Fitting a Nanobody to a TonB Family Protein

A binder that covers a surface of mixed chemistry must shield its nonpolar patches from water while finding partners for the polar groups it buries. The site considered here, on a TonB family protein from Spongiibacter pelagi, posed that problem across a helix and its neighbouring strands and loops, where aliphatic, aromatic and charged side chains lay close together. The binder was a nanobody (VHH) of 122 residues. All structures and binding outcomes below were predicted by computer, and none was measured.

Target sequence (possibly a single domain): MAESKCPHDQGIYCPDIEAPRVTELKEGTVQIKYTVLPSGSVSDIEVLESTGDPRWVQAVTGTVHLWKYKKSQKEYKQEFKFSAVLGP

Starting nanobody: QVQLAESGGGLVQAGGSLRLSCAASGRTSSLVSMGWFRQAPGKERDFVAGINLFLDKTYYADSVKGRFTITRDNYKNTLYLQMDSLKPEDTAVYYCKGLTFDEETEEISDVWGQGTLVTVSS

The predicted pose of the binder on its target:
Amino acid sequence: MAESKCPHDQGIYCPDIEAPRVTELKEGTVQIKYTVLPSGSVSDIEVLESTGDPRWVQAVTGTVHLWKYKKSQKEYKQEFKFSAVLGP
Amino acid sequence: QVQLAESGGGLVQAGGSLRLSCAASGRTSSLVSMGWFRQAPGKERDFVAGINLFLDKTYYADSVKGRFTITRDNYKNTLYLQMDSLKPEDTAVYYCKGLTFDEETEEISDVWGQGTLVTVSS
């Protein structure tokens, strides 16, 4: 039994979205939409909105691309919003 | 545009090893993520292992952790999957999948390779 770290109830493997190792990284948000296929794989990621440091887009999309959801009868759309707040 | 080509599949006895290659060509600077998926006969295509190239971070399905390792050669734009301690249940067609991001158009696209067959005999 593995502890779920997914933001959605149907998620079963959702690796964490980590900060890019770049200089002067700033805060940002990324809102995406994607299709969850019947197999549970993520496809057709679309960026709906991005604010702040644009490098969060690649961090978010490249990681969510590898997420896995429970199998289902039909594909469905899922949204996800990521916010990065950097401490002092 | 990006093309992916897998190679390295074949027949191997249980307990053996294989190394798969996924060579990327074209606008490879647009690749953000790459992963290996596999499809066993009569089953769906499932995640095996992958990398967020932007973060340089690798991920593995529980069923392959400790047995499979992702490595890459950035000069050749090639992702490798080293498969050790192979089991008959690892038999499948292995596919390489990439995620591309075009910075000018902000378009995101999936790209798949053609697949390479791995057969693990008992």

Numbering is sequential along each chain and follows no antibody scheme. Residues belong to the nanobody unless identified as the target's, and CDR1, CDR2 and CDR3 are its binding loops. Each trial modified the reference, meaning the best design up to that point, and was compared with it.

Trial 1. According to the model, L99S probably lowered affinity for the target by a large margin. Leu99, in CDR3, had rested against Thr61 and His65 of the target helix, and with serine no reliable bound arrangement emerged. Serine is short and polar, so the likely cost was the loss of a nonpolar cover over that part of the helix. The starting design remained the reference.

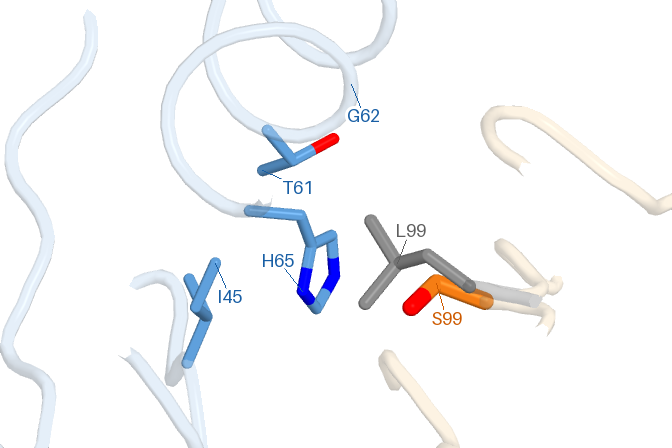
L99S beside target Ile45, Thr61, Gly62 and His65, with the old side chain gray, the new one orange and target residues blue. Each close-up shows one of several predicted models, with close polar atoms joined by dashes; only those that persist from model to model count as bonds in the text.

Trial 2. The Y59V and D110S variant, set against the reference, was a weaker predicted binder and was discarded. In CDR2, valine still touched target Tyr13, Pro15 and Leu66, as Tyr59 had. In CDR3, Asp110 had hydrogen-bonded to the backbone of target Asp44 despite their like charges, whereas serine made no lasting contact. Phe54 also slipped off target Ala59. The missing hydrogen bond was a plausible cause, although either substitution could have contributed.

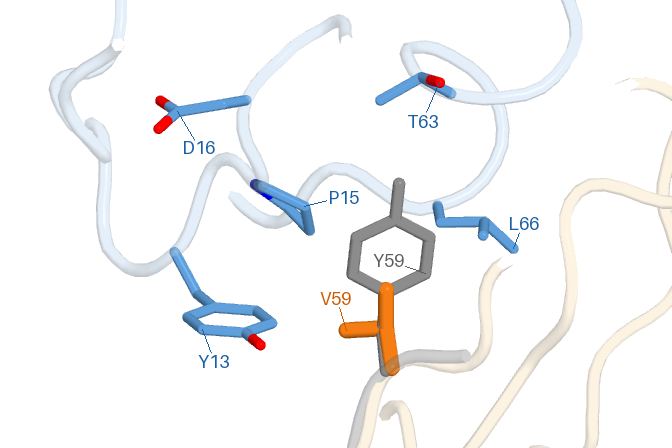
Y59V with target Tyr13, Pro15, Asp16, Thr63 and Leu66.

Trial 3. With S33G and L55F, predicted affinity fell relative to the reference, which was retained. Ser33, in CDR1, had hydrogen-bonded to target His65 and the backbone of target Gly62. Leu55, in CDR2, had fitted against target Glu18, Pro20 and Ala59. The variant could not be placed confidently, leaving open whether the missing hydroxyl or the bulkier ring was responsible.

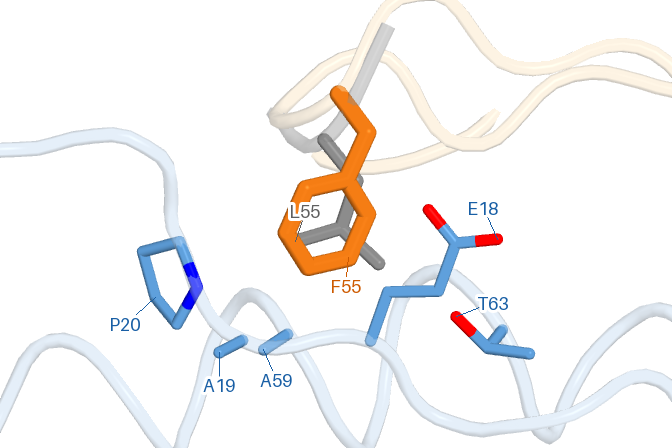
L55F with target Glu18, Ala19, Pro20, Ala59 and Thr63.

Trial 4. For K57Y with L99N, modelled binding deteriorated sharply, and neither was kept. Tyrosine could not reproduce the salt bridge from CDR2 Lys57 to target Glu18, while asparagine put a polar amide where Leu99 had covered the helix. No dependable complex was obtained. The result agreed with a need for nonpolar bulk at position 99, but did not isolate it.

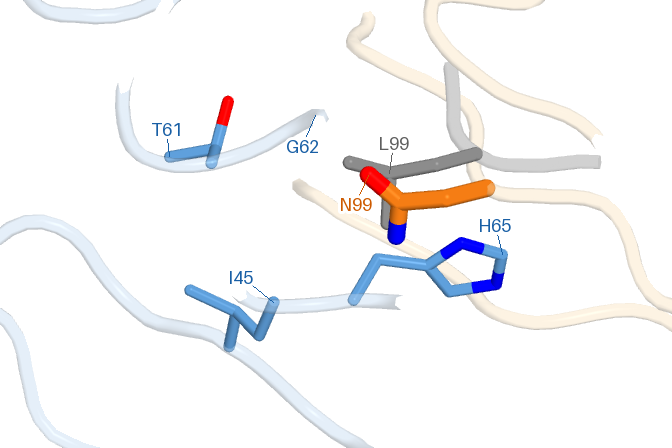
L99N with target Ile45, Thr61, Gly62 and His65.

Trial 5. By the model's estimate, V32I probably left affinity about unchanged. This CDR1 position touched target Gln58 with either side chain, so the added carbon apparently found nothing useful to do. Elsewhere, the backbone of framework Tyr60 lost its hydrogen bond to target Tyr13, with no evident net penalty. The reference kept Val32.

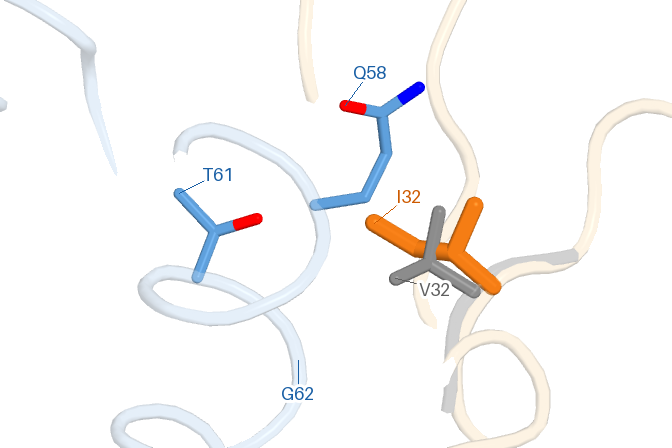
V32I with target Gln58, Thr61 and Gly62.

Trial 6. The G50E and G98N variant was predicted to be a much weaker binder than the reference and was dropped. Gly50, in CDR2, had only grazed target Leu66, and Gly98, in CDR3, had only grazed target His65. The variant had no convincing bound position. Sparse contact need not mean spare room: the new polar side chains may have crowded the interface or disturbed the nanobody's own fold.

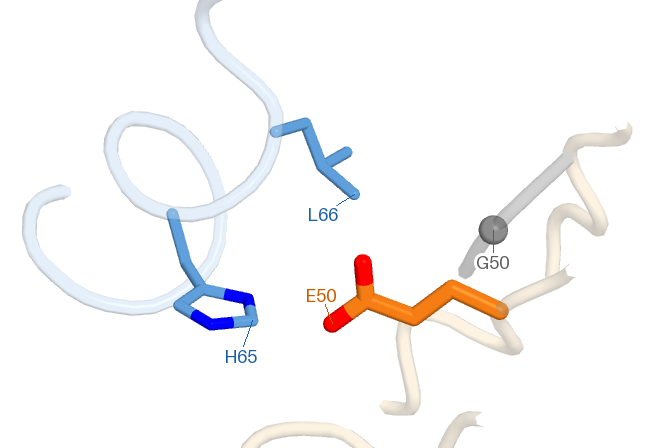
G50E with target His65 and Leu66.

Trial 7. When F54N, L99R and D110L were combined, predicted affinity fell steeply, and the reference stood. Phe54, in CDR2, had spread its ring across target Pro20, Arg55, Gln58 and Ala59. Its replacement was small and polar, position 99 acquired a charge, and the side chain at 110 could no longer hydrogen-bond. With no trustworthy complex to inspect, the loss could not be apportioned.

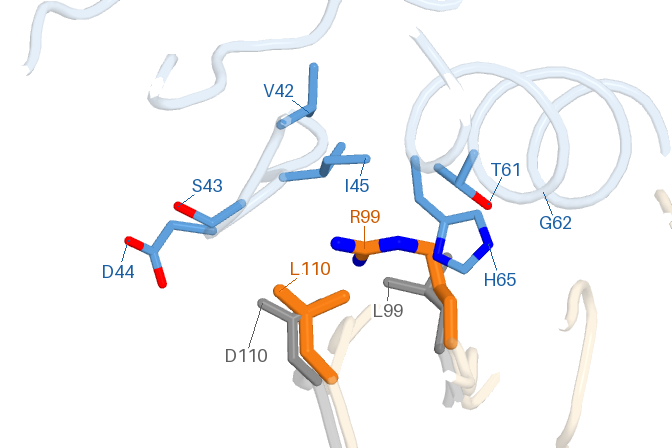
L99R and D110L with target Val42, Ser43, Asp44, Ile45, Thr61, Gly62 and His65.

Trial 8. For F101L with I108V, modelled binding improved greatly, and this variant became the reference. Both CDR3 side chains shrank. Leu101 preserved the contacts with target Val57 and Gln58, while Val108 held target Ile45 but gave up target Thr61. Nearby, Glu106 now lay against target Val47 and hydrogen-bonded to target Ser50. The smaller residues may have let the loop settle closer to that strand, outweighing the contacts that framework Phe47 and Tyr60 lost. Neither substitution could be credited alone.

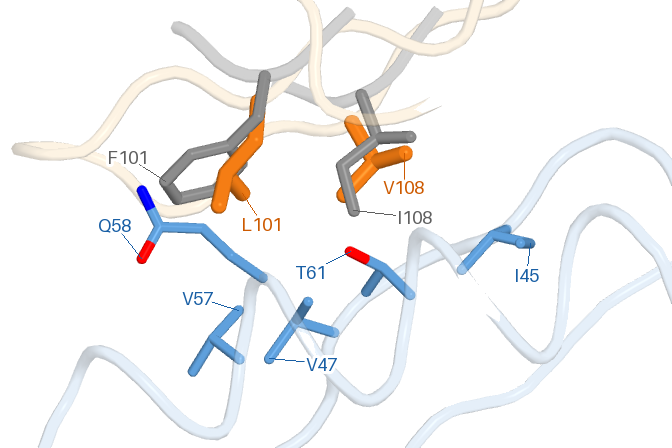
I108V and F101L with target Ile45, Val47, Val57, Gln58 and Thr61.

Trial 9. According to the model, Y59E probably raised affinity, and it was carried forward. In the reference, Tyr59 had touched target Pro15 and Leu66. Glutamate kept these contacts, reached target Tyr13 as well, and formed a hydrogen bond with it. Its methylene groups could evidently serve the nonpolar patch while its carboxylate accepted a bond from the phenol, a likely source of the gain.

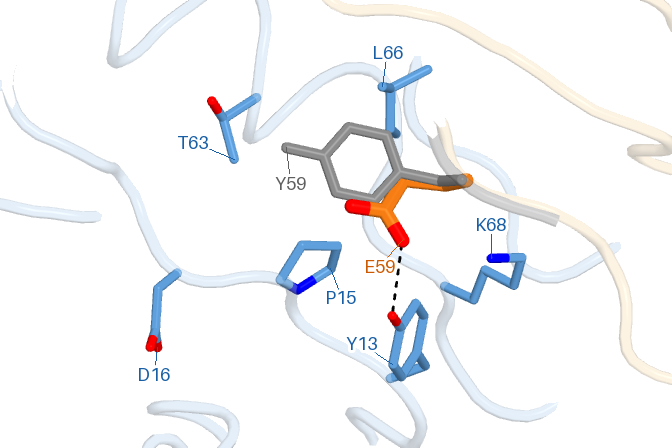
Y59E with target Tyr13, Pro15, Asp16, Thr63, Leu66 and Lys68.

Trial 10. The V108L variant, set against the reference, was a roughly equivalent predicted binder and was not adopted. Leucine extended the contact from target Ile45 to target Glu46 and Thr61, but Leu99 lost a contact it had been making with target Ile45. The two leucines may simply have traded coverage of the same patch.

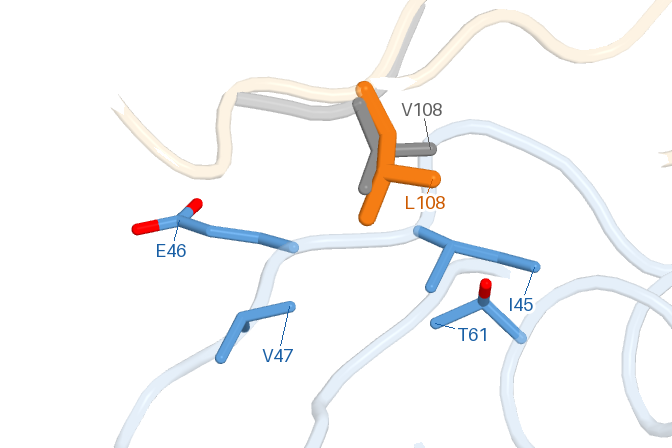
V108L with target Ile45, Glu46, Val47 and Thr61.

Trial 11. With S33G, E103L and V108L, predicted affinity rose, and all three entered the reference. Gly33 gave up serine's hydrogen bond to target His65. That histidine lost contact with Lys97 too, but gained a hydrogen bond from the backbone of Ile51, perhaps because glycine allowed a closer approach. In CDR3, Leu103 lay against target Gln58, to which glutamate had hydrogen-bonded, and Leu108 again spanned target Ile45, Glu46 and Thr61. Since V108L alone had been neutral, the gain probably involved one or both of the others. Glycine's acceptance here also cast suspicion on L55F in trial 3, though the background differed.

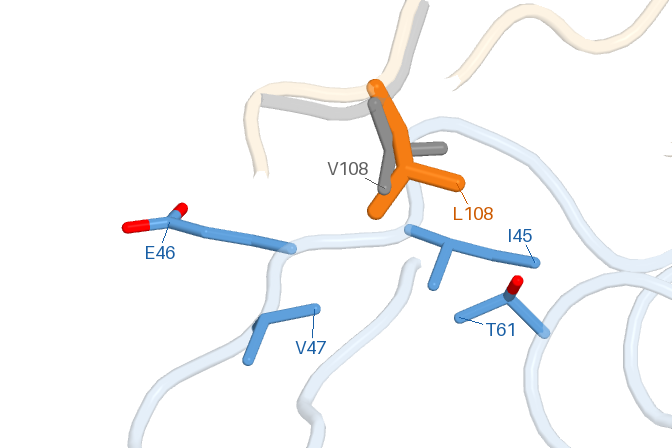
V108L with target Ile45, Glu46, Val47 and Thr61.

Trial 12. For F54S, L55M and E59I, modelled binding deteriorated severely, and the set was discarded. Ser54 made no stable contact where the ring had been, and Met55 kept target Glu18 but left target Pro20 and Ala59. Ile59 retained glutamate's neighbours without its hydrogen bond. Framework Asp46 also switched its salt bridge from target Lys71 to Lys68. Much of CDR2's nonpolar grip had gone, which probably contributed to the decline.

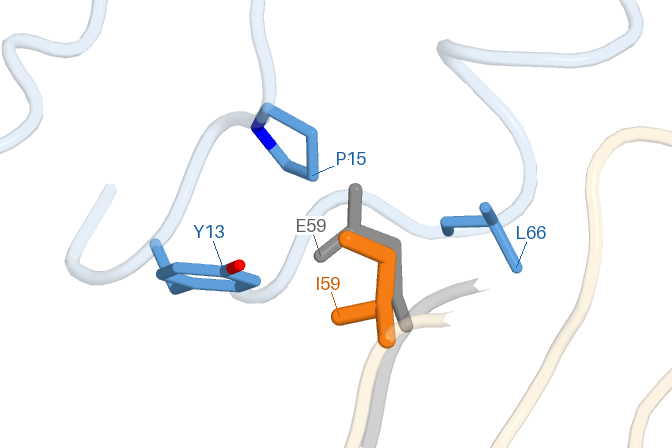
E59I with target Tyr13, Pro15 and Leu66.

Trial 13. By the model's estimate, D110L probably lowered affinity greatly, so Asp110 stayed. Leucine merely brushed target Ser43 and Asp44 and could not hydrogen-bond to the latter's backbone. Further off, Asp46 lost its salt bridge to target Lys71, and Leu99 left target Thr61. Removing an acid from beside another acid might seem helpful, but this single substitution suggested that the backbone bond was worth more than the repulsion cost.

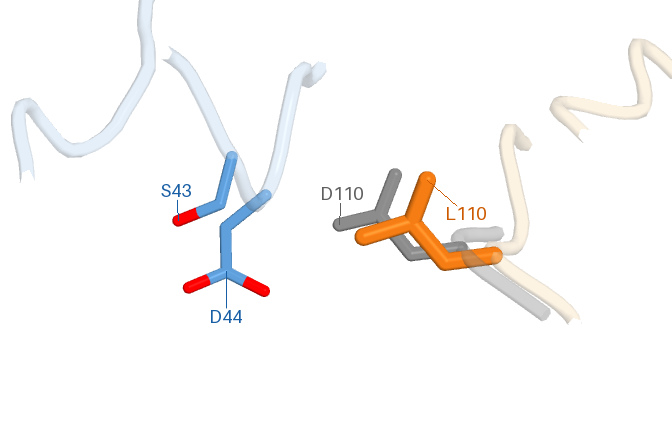
D110L with target Ser43 and Asp44.

Trial 14. The F54L, E59K and L108M variant was a far weaker predicted binder than the reference and was set aside. Leu54 no longer reached target Arg55. Lys59 reversed the charge, losing the hydrogen bond to target Tyr13 and the contact with target Pro15, while Met108 exchanged target Glu46 for Val47. Framework Glu44 and Asp46 also lost their polar links to target Ser39 and Lys71. Keeping positions 54 and 108 nonpolar was not enough in this combination, though no single cause was established.

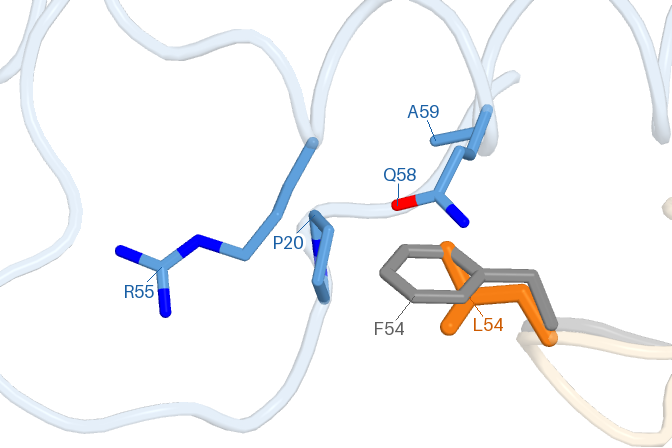
F54L with target Pro20, Arg55, Gln58 and Ala59.

Trial 15. With L108G, predicted affinity dropped far below that of the reference, and leucine was retained. Glycine scarcely touched target Ile45 and abandoned target Glu46 and Thr61, while the Asp46 salt bridge again disappeared. Because valine had matched leucine while touching only target Ile45, the important feature seemed to be an aliphatic side chain against that residue. Glycine may also have loosened the loop.

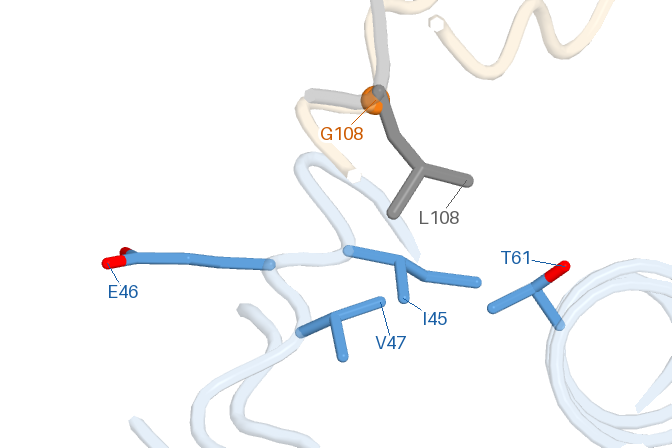
L108G with target Ile45, Glu46, Val47 and Thr61.

Trial 16. For E59T with L99M, modelled binding deteriorated, and neither was adopted. The shorter Thr59 reached only target Leu66, forfeiting target Pro15 and the hydrogen bond to target Tyr13. Met99 kept target Thr61 and His65 and added target Ile45, although Leu108 lost target Glu46. The contacts pointed toward position 59 as the larger cost, but methionine was not tested alone.

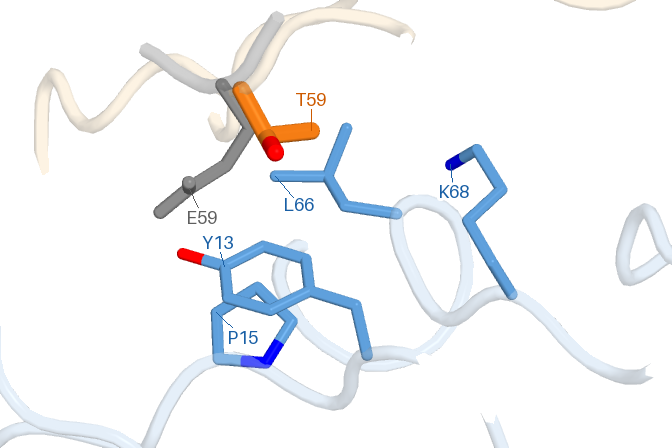
E59T with target Tyr13, Pro15, Leu66 and Lys68.

Trial 17. According to the model, I51L, F54Y and K97V together probably reduced affinity greatly, and the reference was unchanged. No credible complex was found. Valine could not replace the hydrogen bond from CDR3 Lys97 to the backbone of target Val42. Tyrosine added a hydroxyl to a well-packed ring, and leucine might have shifted the CDR2 backbone that bonded to target His65. Any of these could have mattered.

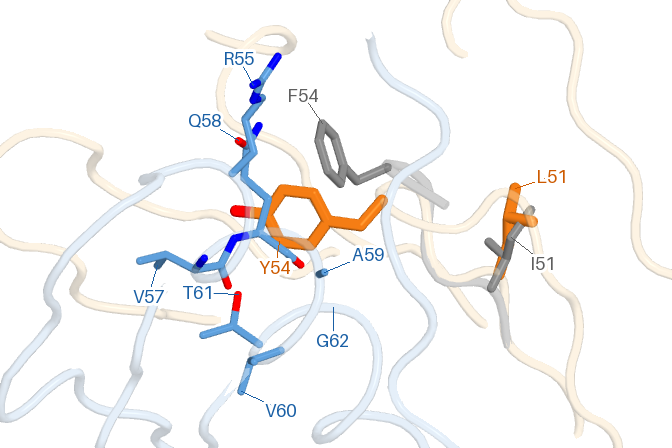
F54Y and I51L, laid onto the reference pose, with target Arg55, Val57, Gln58, Ala59, Val60, Thr61 and Gly62.

Trial 18. The G50I, F54D and L108S variant, set against the reference, was a much weaker predicted binder and was not kept. Its placement on the target was uncertain. Isoleucine added bulk near target Leu66, aspartate put a charge where the ring had met target Pro20 and Ala59, and serine removed the aliphatic cover from target Ile45. Crowding and lost nonpolar contact were both reasonable explanations.

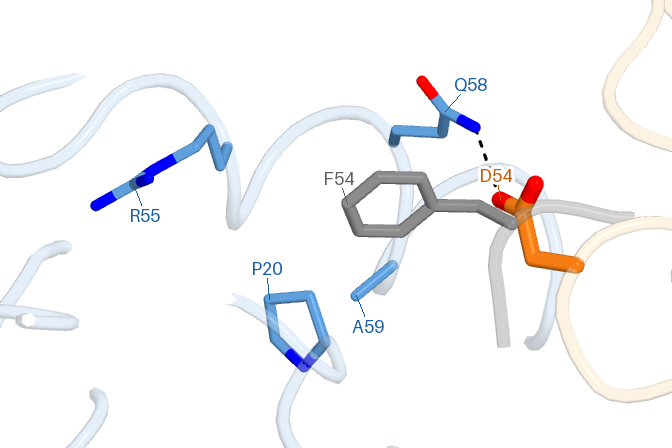
F54D with target Pro20, Arg55, Gln58 and Ala59.

The best design overall came from trial 11. It differed from the start by S33G, Y59E, F101L, E103L and I108L, had a confidently modelled interface, and was predicted to bind far better.

Final nanobody: QVQLAESGGGLVQAGGSLRLSCAASGRTSSLVGMGWFRQAPGKERDFVAGINLFLDKTEYADSVKGRFTITRDNYKNTLYLQMDSLKPEDTAVYYCKGLTLDLETEELSDVWGQGTLVTVSS

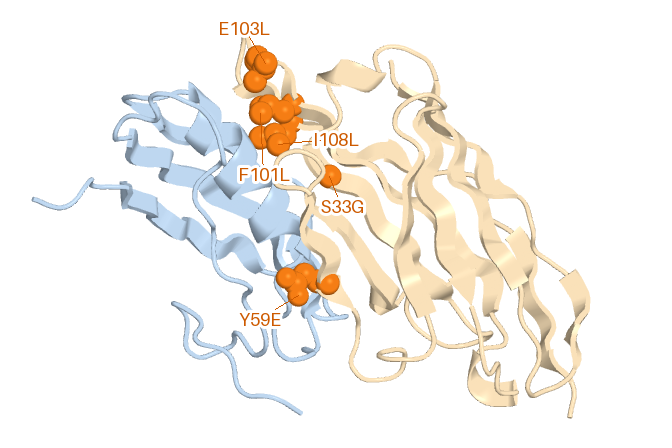
The whole final complex, with the target pale blue, the nanobody pale orange and side chains that differ from the start as orange spheres.

For this target, the predictions favored aliphatic side chains along CDR3: leucine at 99 over target Thr61 and His65, and leucine or valine at 108 against target Ile45. Leucines at 101 and 103, near target Gln58, and glycine at 33 were favored only as parts of combinations. In CDR2, Phe54 and Leu55 covered target Pro20 and Ala59. Every variant that replaced either, or enlarged Gly50, fared worse, though always with other substitutions present.

Around this nonpolar centre, the predictions favored well-placed polar groups, most clearly Glu59 at target Tyr13 and Asp110 at the backbone of target Asp44. The best design also paired Asn52 with target Ala59 and Thr63, Lys57 with target Glu18, Lys97 with target Val42, and Glu106 with target Ser50. The changes to avoid, by these predictions, were small or polar residues at 99, stripping the side chain from 108, and trading the hydrogen bond at 110 for nonpolar bulk merely to remove a like charge.